# Tuning a minibinder against a Chloroflexota nucleotidyltransferase

Our starting design was a 92-residue minibinder that laid its first and fourth helices against a nucleotidyltransferase from Chloroflexota, with the end of its second helix and the following loop alongside. Every structure and binding outcome here came from a computer prediction, and none was measured experimentally.

The target, possibly one domain of the enzyme: MDADISIPKAQITKFCRSNHITRLALLGDTVPDYYPGETRVKVFVEFDPEHIPGLAFFRMQRELGEILGHSVDLHSPGGMRSSFWPQALAEAEEIYAA

The starting design: SPDEEREILAKEALEKILSSALKEGLIDEDRKNKIKNIFMADDPDTDELSKEDVKILISVSEKVIEKEKDPRKKVVLRIILFIFFDEFLAKQ

Backbone model:
């Protein structure tokens, strides 16, 4: 374990239920940062297909960062076209699953 | 904060995409306003958004992204493109 990070599971569970998130996982270094030189926590979420968000996705990114105490780069299946994603997801640390 | 800035940029990016589509004659004002309201909602009604609308938005987004020089705005535009392209079309 490269860090003693206490994940606030009760807050994550409430956040996921409130936003119709069915799966939430921490991504590793195989996923590029959104901005070179700005390392943020990379998080994968999967949504209930009946409740796909619009711009609320960006609010969720901010709110999740507040919960985790670290800035977040949020990812979802919609942007996963690069060949690194299957391995990135296989290595992801799942925090919540509905 | 930087995350609040991303939310502001996202709203501005959506407006830019829609304004560009309107200027190109691909949508009219009523359709622009309907699409804007769908994406601004916390829980959008995707049944109100056609595949043709999404394809128009993707095409316009790609043009807007190509012209954008600010890397922070480019990232926001690409995230919006992914929401329009993969999340909404995959539901179809």
């Amino acid at each position: 374990m490269d860090a003693d990070i206490s994940i606030p599971k009760a807050q994550i569970t409430k956040f996921c239920r409130s936003n119709h998130i069915t799966r939430l996982a921490l991504l590793g270094d195989t996923v590029p940062d959104y901005y070179p030189g700005e390392t943020r926590v990379k998080v994968f979420v999967e949504f209930d297909p009946e409740h796909i968000p619009g711009l609320a996705f960006f609010r969720m990114q901010r709110e999740l960062g507040e919960i985790l105490g670290h800035s977040v780069d949020l990812h979802s299946p919609g942007g996963m076209r690069s060949s690194f994603w299957p391995q990135a997801l296989a290595e992801a640390e799942e925090i919540y699953a509905a | 904060s930087p995350d609040e800035e991303r939310e502001i940029l996202a709203k501005e990016a959506l407006e830019k995409i829609l304004s560009s589509a309107l200027k190109e004659g691909l949508i009219d004002e009523d359709r622009k306003n309907k699409i804007k309201n769908i994406f601004m909602a916390d829980d959008p009604d995707t049944d109100e958004l056609s595949k043709e609308d999404v394809k128009i938005l993707i095409s316009v987004s790609e043009k807007v992204i190509e012209k954008e020089k600010d890397p922070r705005k480019k990232v926001v535009l690409r995230i919006i493109l992914f929401i329009f392209f993969d999340e909404f079309l995959a539901k179809q």

At the centre, the binder's Ala10, Leu14, Met40, Val76, Ile79, Ile80 and Ile83 covered a hydrophobic patch formed by the target's Leu55, Phe57 and Phe58. Around the rim, the binder's Asp3, Glu7 and Asp42 made salt bridges with the target's Arg40, Arg62 and Arg59, respectively. A script chose the swaps, applying each round to the running best.

## Round 1: E4K, D47K, D86Y, A90S

Binder Asp86, on the fourth helix, formed a salt bridge with target Arg81, and binder Glu4 grazed target Arg62. The other two positions had no stable partner.

With all four swaps, the design ranked higher and became the running best. The new Tyr86 only brushed target Arg81, while Lys4 leaned on target Arg62 despite their like charges. Elsewhere, binder Lys11 settled against target Leu55. Added packing may have helped, but no single swap could take the credit.

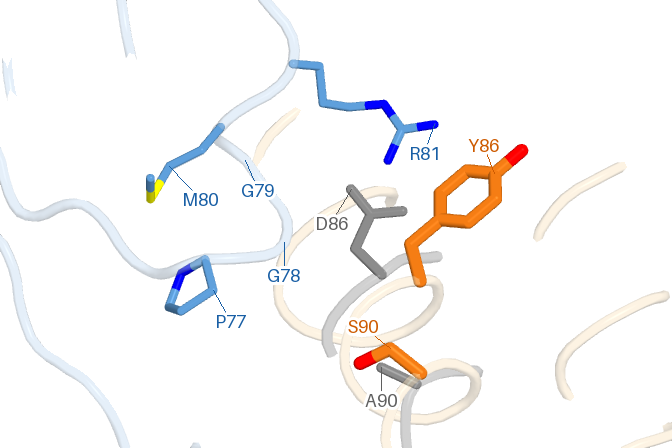
D86Y and A90S near target Pro77 through Arg81, with old side chains gray, new ones orange and target residues blue. These views use one predicted model apiece and draw its polar contacts as dashes; the description keeps to bonds found in a majority of the models.

## Round 2: K11V, E87G

Binder Lys11 lay against target Leu55, while binder Glu87 hydrogen-bonded to the target's Ser76 and Gly78 backbone. When they became valine and glycine, computed binding went down. Both replacements only skimmed the target, and those hydrogen bonds disappeared. The shorter reach, or glycine's tendency to loosen a helix, may have been responsible.

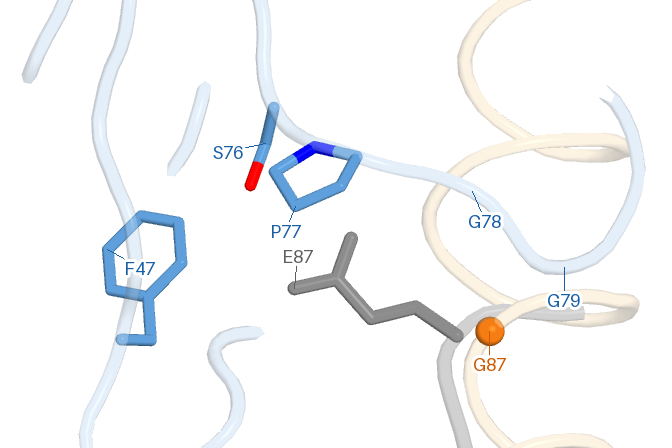
E87G beside target Ser76, Gly78 and Gly79.

## Round 3: R78I, F82H, L89M

Of these fourth-helix residues, only Phe82 had a steady partner, target Arg81. The variant ranked higher, and all three swaps were carried forward. His82 now rested on the target's Gly78 and Gly79, and Met89 reached target Pro77. Glycines leave the backbone exposed, so a small polar ring plausibly suited that surface, although the methionine could also have contributed.

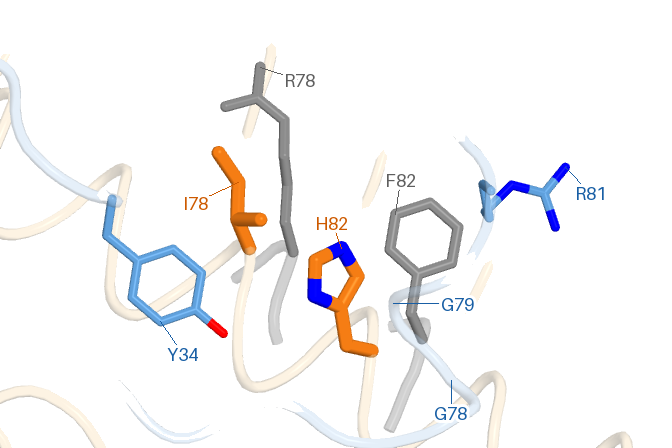
F82H and R78I with target Tyr34, Gly78, Gly79 and Arg81.

## Round 4: L14I, D43R, I79S

Binder Ile79 sat among the target's aromatic Tyr34, Phe57 and Phe58. The binder's Leu14 touched target Leu55, and its loop residue Asp43 hydrogen-bonded to target His51.

This combination ranked lower. Ser79 kept only target Phe58, and neither Ile14 nor Arg43 held a contact. Thinner coverage of the hydrophobic patch was the likely cost, since serine is small and polar, and isoleucine branches closer to the backbone than leucine.

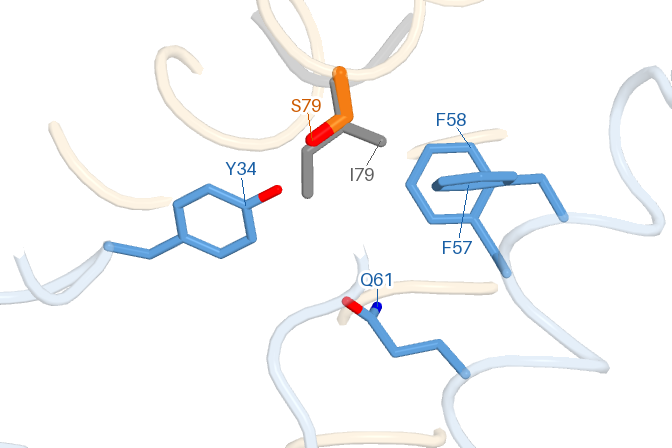
I79S among target Tyr34, Phe57 and Phe58.

## Round 5: A10S, I83L, E87S

Binder Ala10 faced target Leu55 and Phe58, binder Ile83 covered target Gly54 and Phe57, and binder Glu87 by now lay on target Ile52. Computed binding stayed about level, so the running best stood. Ser10 kept both partners, Leu83 kept the aromatic ring, and Ser87 nearly let go. New contacts from the binder's loop, including a salt bridge from Lys47 to target Glu50, may have compensated.

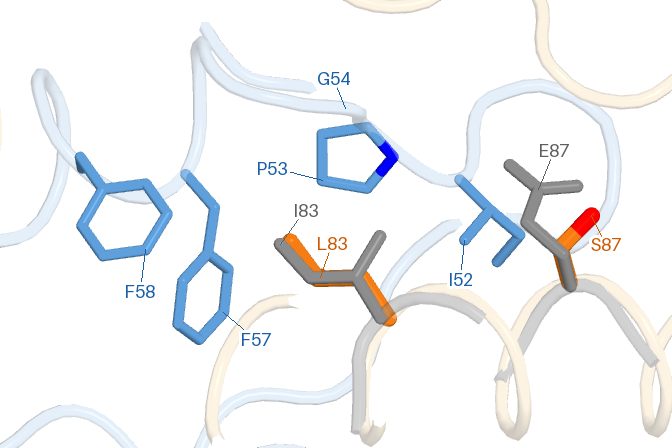
I83L and E87S near target Ile52, Gly54 and Phe57.

## Round 6: E7N, K11R, F39I, P71L

Binder Glu7 paired with target Arg62 and lay along target Phe58 and Arg59. Binder Phe39 shared a backbone hydrogen bond with target Leu55, while the binder's Lys11 and Pro71 made only glancing contacts.

The design ranked far lower. It could not be placed reliably on the target, so there were no new contacts to interpret. Removing the Glu7 charge was one possible cause among several.

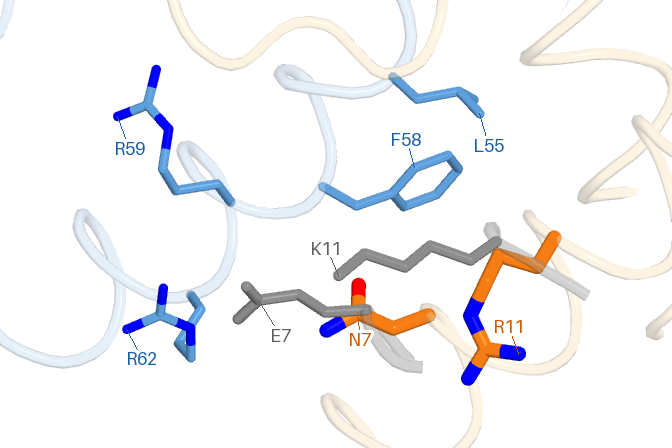
E7N and K11R with target Leu55, Phe58, Arg59 and Arg62.

## Round 7: F85R, E87L

Late in the binder's fourth helix, Phe85 touched target Gly78 and Arg81, and Glu87 touched target Ile52. Computed binding went up, making this the running best. Leu87 stayed on target Ile52, while Arg85 hardly reached target Gly78. A leucine probably suited that hydrophobic neighbour better than a charged glutamate, though the two swaps were not tested separately.

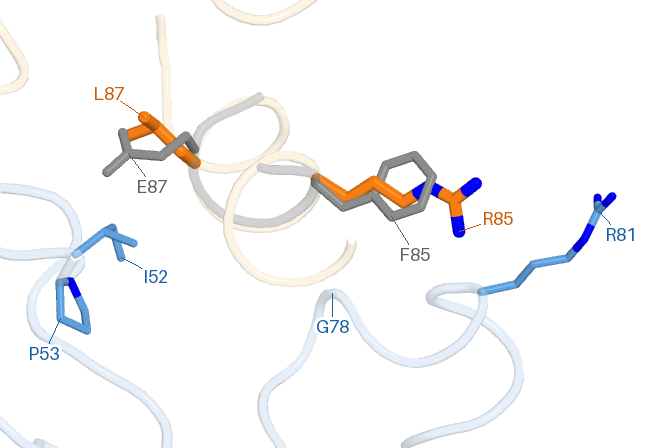
E87L and F85R with target Ile52, Gly78 and Arg81.

## Round 8: F39L, D45N

Phe39, on the binder's second helix, touched target Gly54 and bonded to the backbone of target Leu55. Binder Asp45 had no regular partner. The ranking barely moved, and neither swap was kept. Asn45 grazed target Glu50, and Leu39 preserved the hydrogen bond, presumably because a bond between backbones does not require an aromatic side chain.

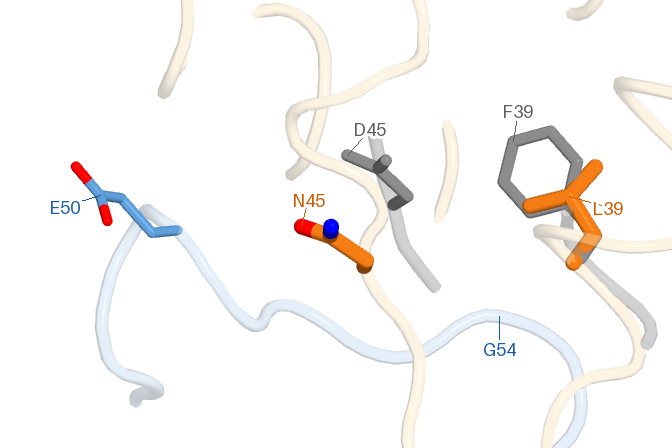
F39L and D45N near target Glu50 and Gly54.

## Round 9: D43K, I78V

Binder Asp43 hydrogen-bonded to target His51, and binder Ile78 just reached target Tyr34. Reversing one charge and trimming the other side chain left computed binding about the same, and the running best unchanged. Lys43 found the backbone of target Ser18, while Val78 remained peripheral. The loop apparently could trade one polar partner for another.

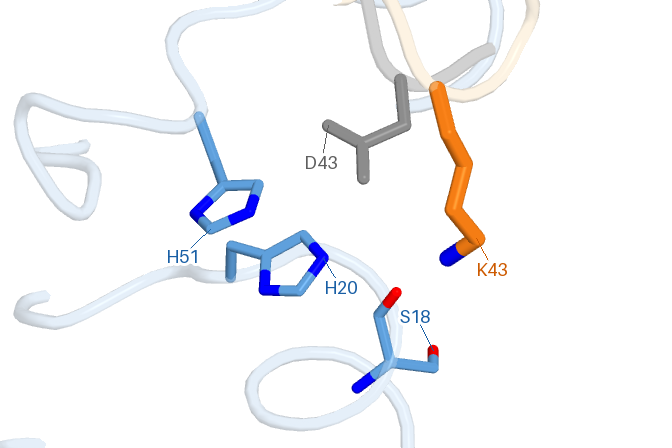
D43K with target Ser18, His20 and His51.

## Round 10: D3N, I80K

Binder Asp3 formed a salt bridge with target Arg40, and binder Ile80 sat on target Leu55 and Phe58. The swapped design ranked lower. Asn3 held the arginine by a hydrogen bond instead, and the binder's Lys80 and Leu14 both lacked the former packing on target Leu55. Removing a charge from the rim and adding one to the hydrophobic centre could each have hurt.

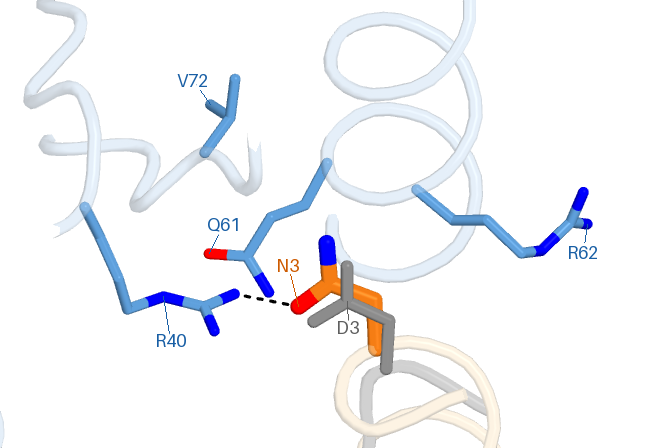
D3N beside target Arg40 and Arg62.

## Round 11: D42L, Y86F, S90P

Notice where binder Tyr86 sat by now: against the target's Phe47, Ile52, Ser76 and Pro77, with a hydrogen bond to the Phe47 backbone. Binder Asp42 paired with target Arg59, and binder Ser90 touched target Pro49.

Computed binding went down. Phe86 retained most of the packing but, lacking a hydroxyl, lost the hydrogen bond. Leu42 gave up the salt bridge, and Pro90 lost contact. Any of these losses might explain the drop.

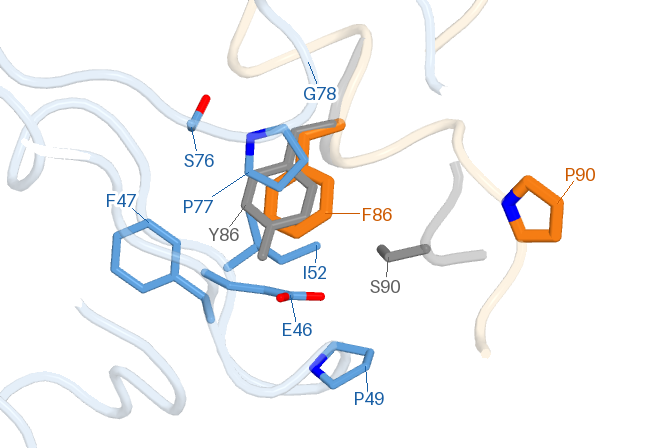
Y86F and S90P near target Phe47, Pro49, Ile52 and Pro77.

## Round 12: D43G, I83T, L87P

Binder Asp43 bonded to target His51, binder Ile83 covered target Gly54 and Phe57, and binder Leu87 met target Ile52. Here computed binding fell sharply. Gly43 had no partner, Thr83 touched target Pro53 and Phe57, and Pro87 shifted to target Pro49. The backbone bond to target Leu55 and the salt bridge to target Arg59 also vanished. Proline may have distorted the fourth helix, with threonine a poorer match for the hydrophobic patch.

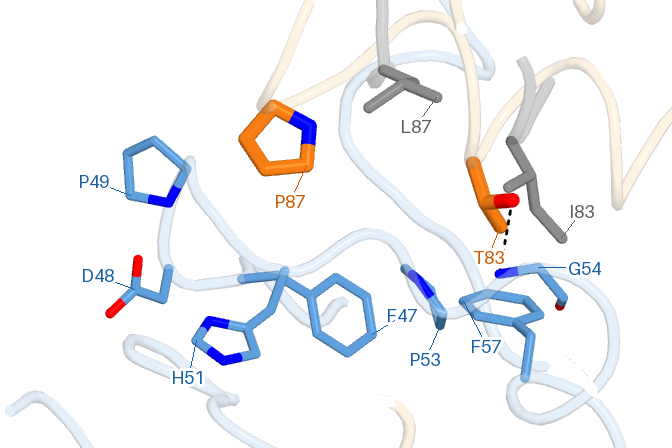
I83T and L87P with target Pro49, Pro53 and Phe57.

## Round 13: L14F, I78L, Y86L, L87V

Binder Tyr86 occupied its site beside target Phe47. The binder's Leu14 and Leu87 touched target Leu55 and Ile52, respectively, and its Ile78 grazed target Tyr34.

The result ranked far below the running best. Phe14 and Val87 kept their partners, Leu78 had none, and Leu86 touched only target Gly78. Losing the tyrosine's packing and hydrogen bond seemed the likeliest cause, though four things had changed together.

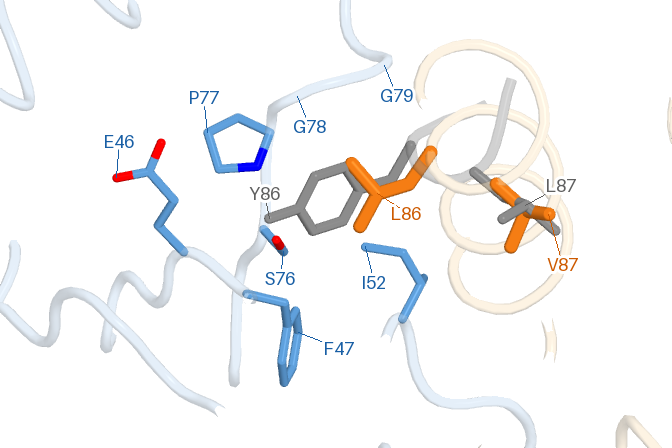
Y86L and L87V with target Phe47, Ile52 and Gly78.

## Round 14: M40S, V75A, I79V

Binder Met40 touched target Leu55, and binder Val75 lay on target Tyr34 and Tyr35. Binder Ile79 contacted both tyrosines plus target Phe57 and Phe58.

With all three shortened, the design ranked about the same and was not adopted. Ser40 nearly lost contact and Ala75 kept only target Tyr35, but Val79 still met target Tyr34, Phe57 and Phe58. Valine apparently preserved enough hydrophobic surface where serine had not.

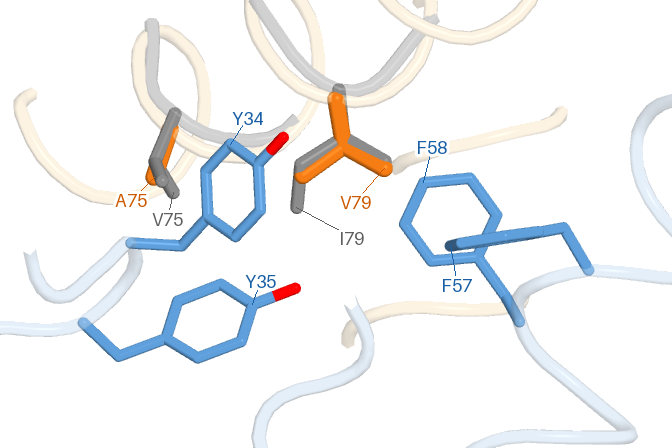
I79V and V75A among target Tyr34, Tyr35, Phe57 and Phe58.

## Round 15: V75P, I79P, H82N

The binder's Val75 and Ile79 faced that same aromatic cluster, while its His82 hydrogen-bonded to target Tyr34 and covered target Gly78 and Gly79. This variant ranked lower. Pro75 kept only target Tyr35, Pro79 only target Phe58, and Asn82 only the glycines. All three had therefore left target Tyr34, and the prolines probably strained the helix as well.

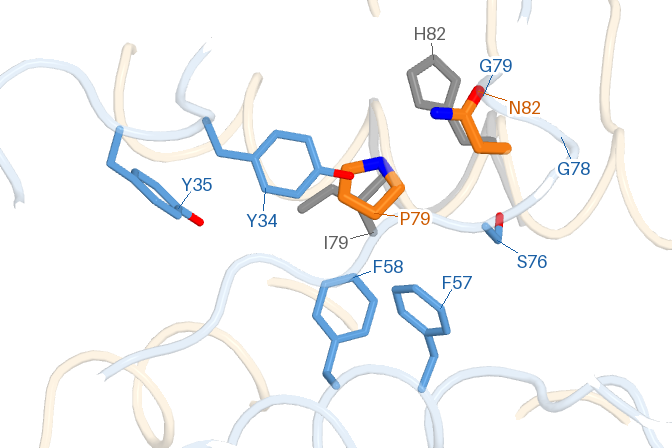
H82N and I79P with target Tyr34, Phe58, Gly78 and Gly79.

## Round 16: H82K, Y86L

The binder's His82 and Tyr86 each combined ring packing with a hydrogen bond, to target Tyr34 and Phe47 respectively. Replacing both sent computed binding far down. Lys82 found no lasting contact, and Leu86 touched target Ile52 and Gly78 without a hydrogen bond. Neither a flexible chain nor a branched one seemed able to stand in for a polar ring.

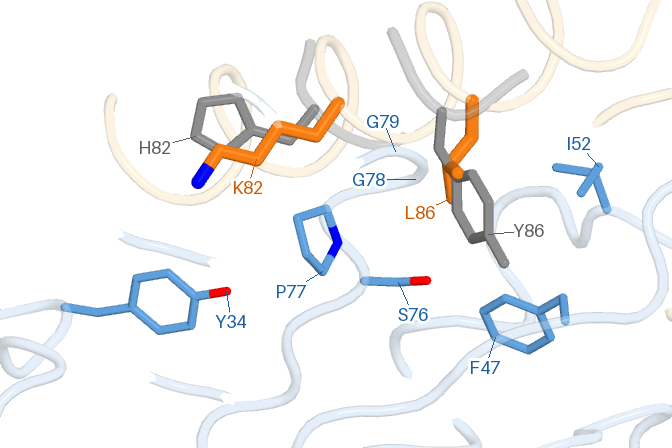
Y86L and H82K near target Tyr34, Phe47, Ile52 and Gly78.

## Round 17: E7H, K47I, I80T, S90K

Binder Glu7 paired with target Arg62, and binder Ile80 covered target Leu55 and Phe58. Further out, binder Lys47 brushed target Glu50, and binder Ser90 met target Pro49.

Computed binding declined. His7 lost the salt bridge, Thr80 scarcely reached target Phe58, and Ile47 had no partner. Lys90 added a contact with target Ile52, which apparently could not offset the losses nearer the centre.

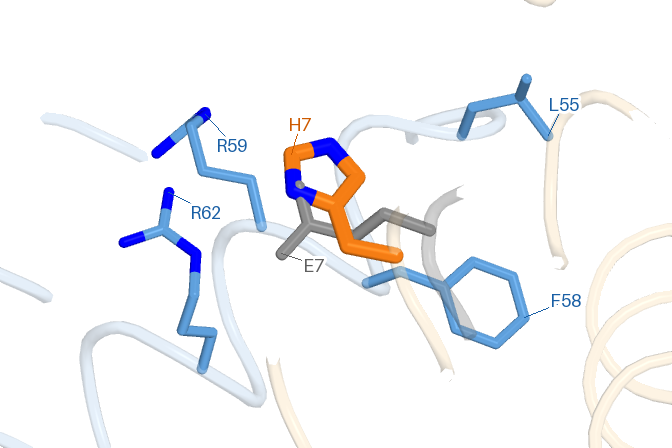
E7H beside target Phe58, Arg59 and Arg62.

## Round 18: H82F, M89L, S90A

Binder His82 hydrogen-bonded to target Tyr34, binder Met89 skimmed target Pro77 and Gly78, and binder Ser90 touched target Pro49. Returned to its starting residues at these positions, the design ranked lower. Phe82 and Ala90 packed much as their predecessors had, but the hydrogen bond was gone and Leu89 made no contact. That suggested, without isolating it, a role for histidine's polar nitrogen.

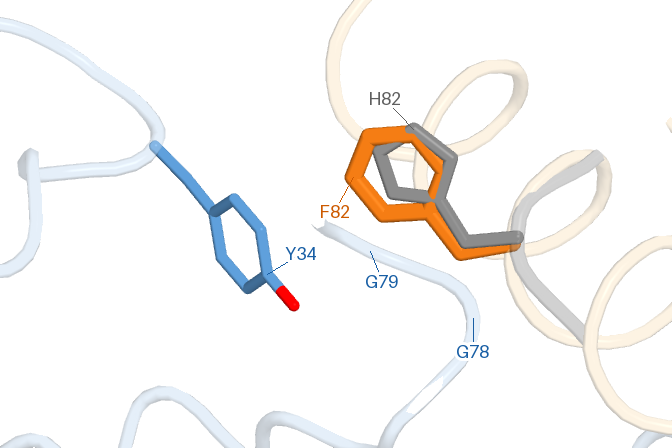
H82F with target Tyr34, Gly78 and Gly79.

## Round 19: E7R, D43E, I79D, Y86M

The binder's Glu7 paired with target Arg62, its Asp43 bonded to target His51, its Ile79 filled the aromatic cluster, and its Tyr86 bonded to target Phe47.

Computed binding dropped steeply. Arg7 now faced a like charge, Glu43 switched to target His20, and Met86 kept the tyrosine's packing without its hydrogen bond. Asp79 bonded to target Tyr34 but pressed a charge against target Phe57 and Phe58. Repulsion, a buried charge and the missing bond probably added up.

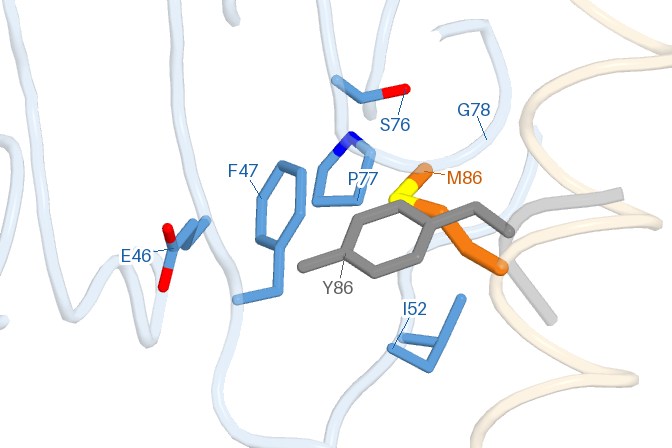
Y86M among target Phe47, Ile52, Ser76 and Pro77.

## The overall best: E4K, D47K, R78I, F82H, F85R, D86Y, E87L, L89M, A90S

The overall best emerged from round 7 and included the swaps of rounds 1 and 3. It ranked far higher than the start, and its interface was predicted with confidence.

Its sequence: SPDKEREILAKEALEKILSSALKEGLIDEDRKNKIKNIFMADDPDTKELSKEDVKILISVSEKVIEKEKDPRKKVVLIIILHIFRYLFMSKQ

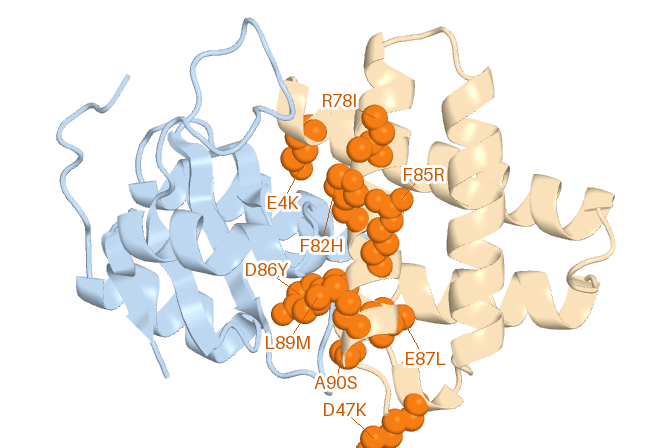
The final complex, with the target pale blue, the binder pale orange and side chains that differ from the start as orange spheres.

So what did this target want? At the centre, the predictions favored hydrophobic side chains at binder positions 14, 79, 80 and 83, covering the target's Leu55, Phe57 and Phe58, with leucine at 87 against target Ile52. Beside them, they favored rings that both pack and hydrogen-bond: histidine at 82 for target Tyr34, and tyrosine at 86 for the backbone of target Phe47. At the rim, they favored acids at binder positions 3, 7 and 42, facing the target's arginines. Because swaps always came in groups, each preference remained an inference.

The predictions tolerated modest changes at binder positions 10, 39, 40 and 75, valine at 79, leucine at 83 and even lysine at 43. The things to avoid were polar or charged side chains at 79 and 80, loss of the rim's salt bridges, replacement of either polar ring, and proline within the fourth helix.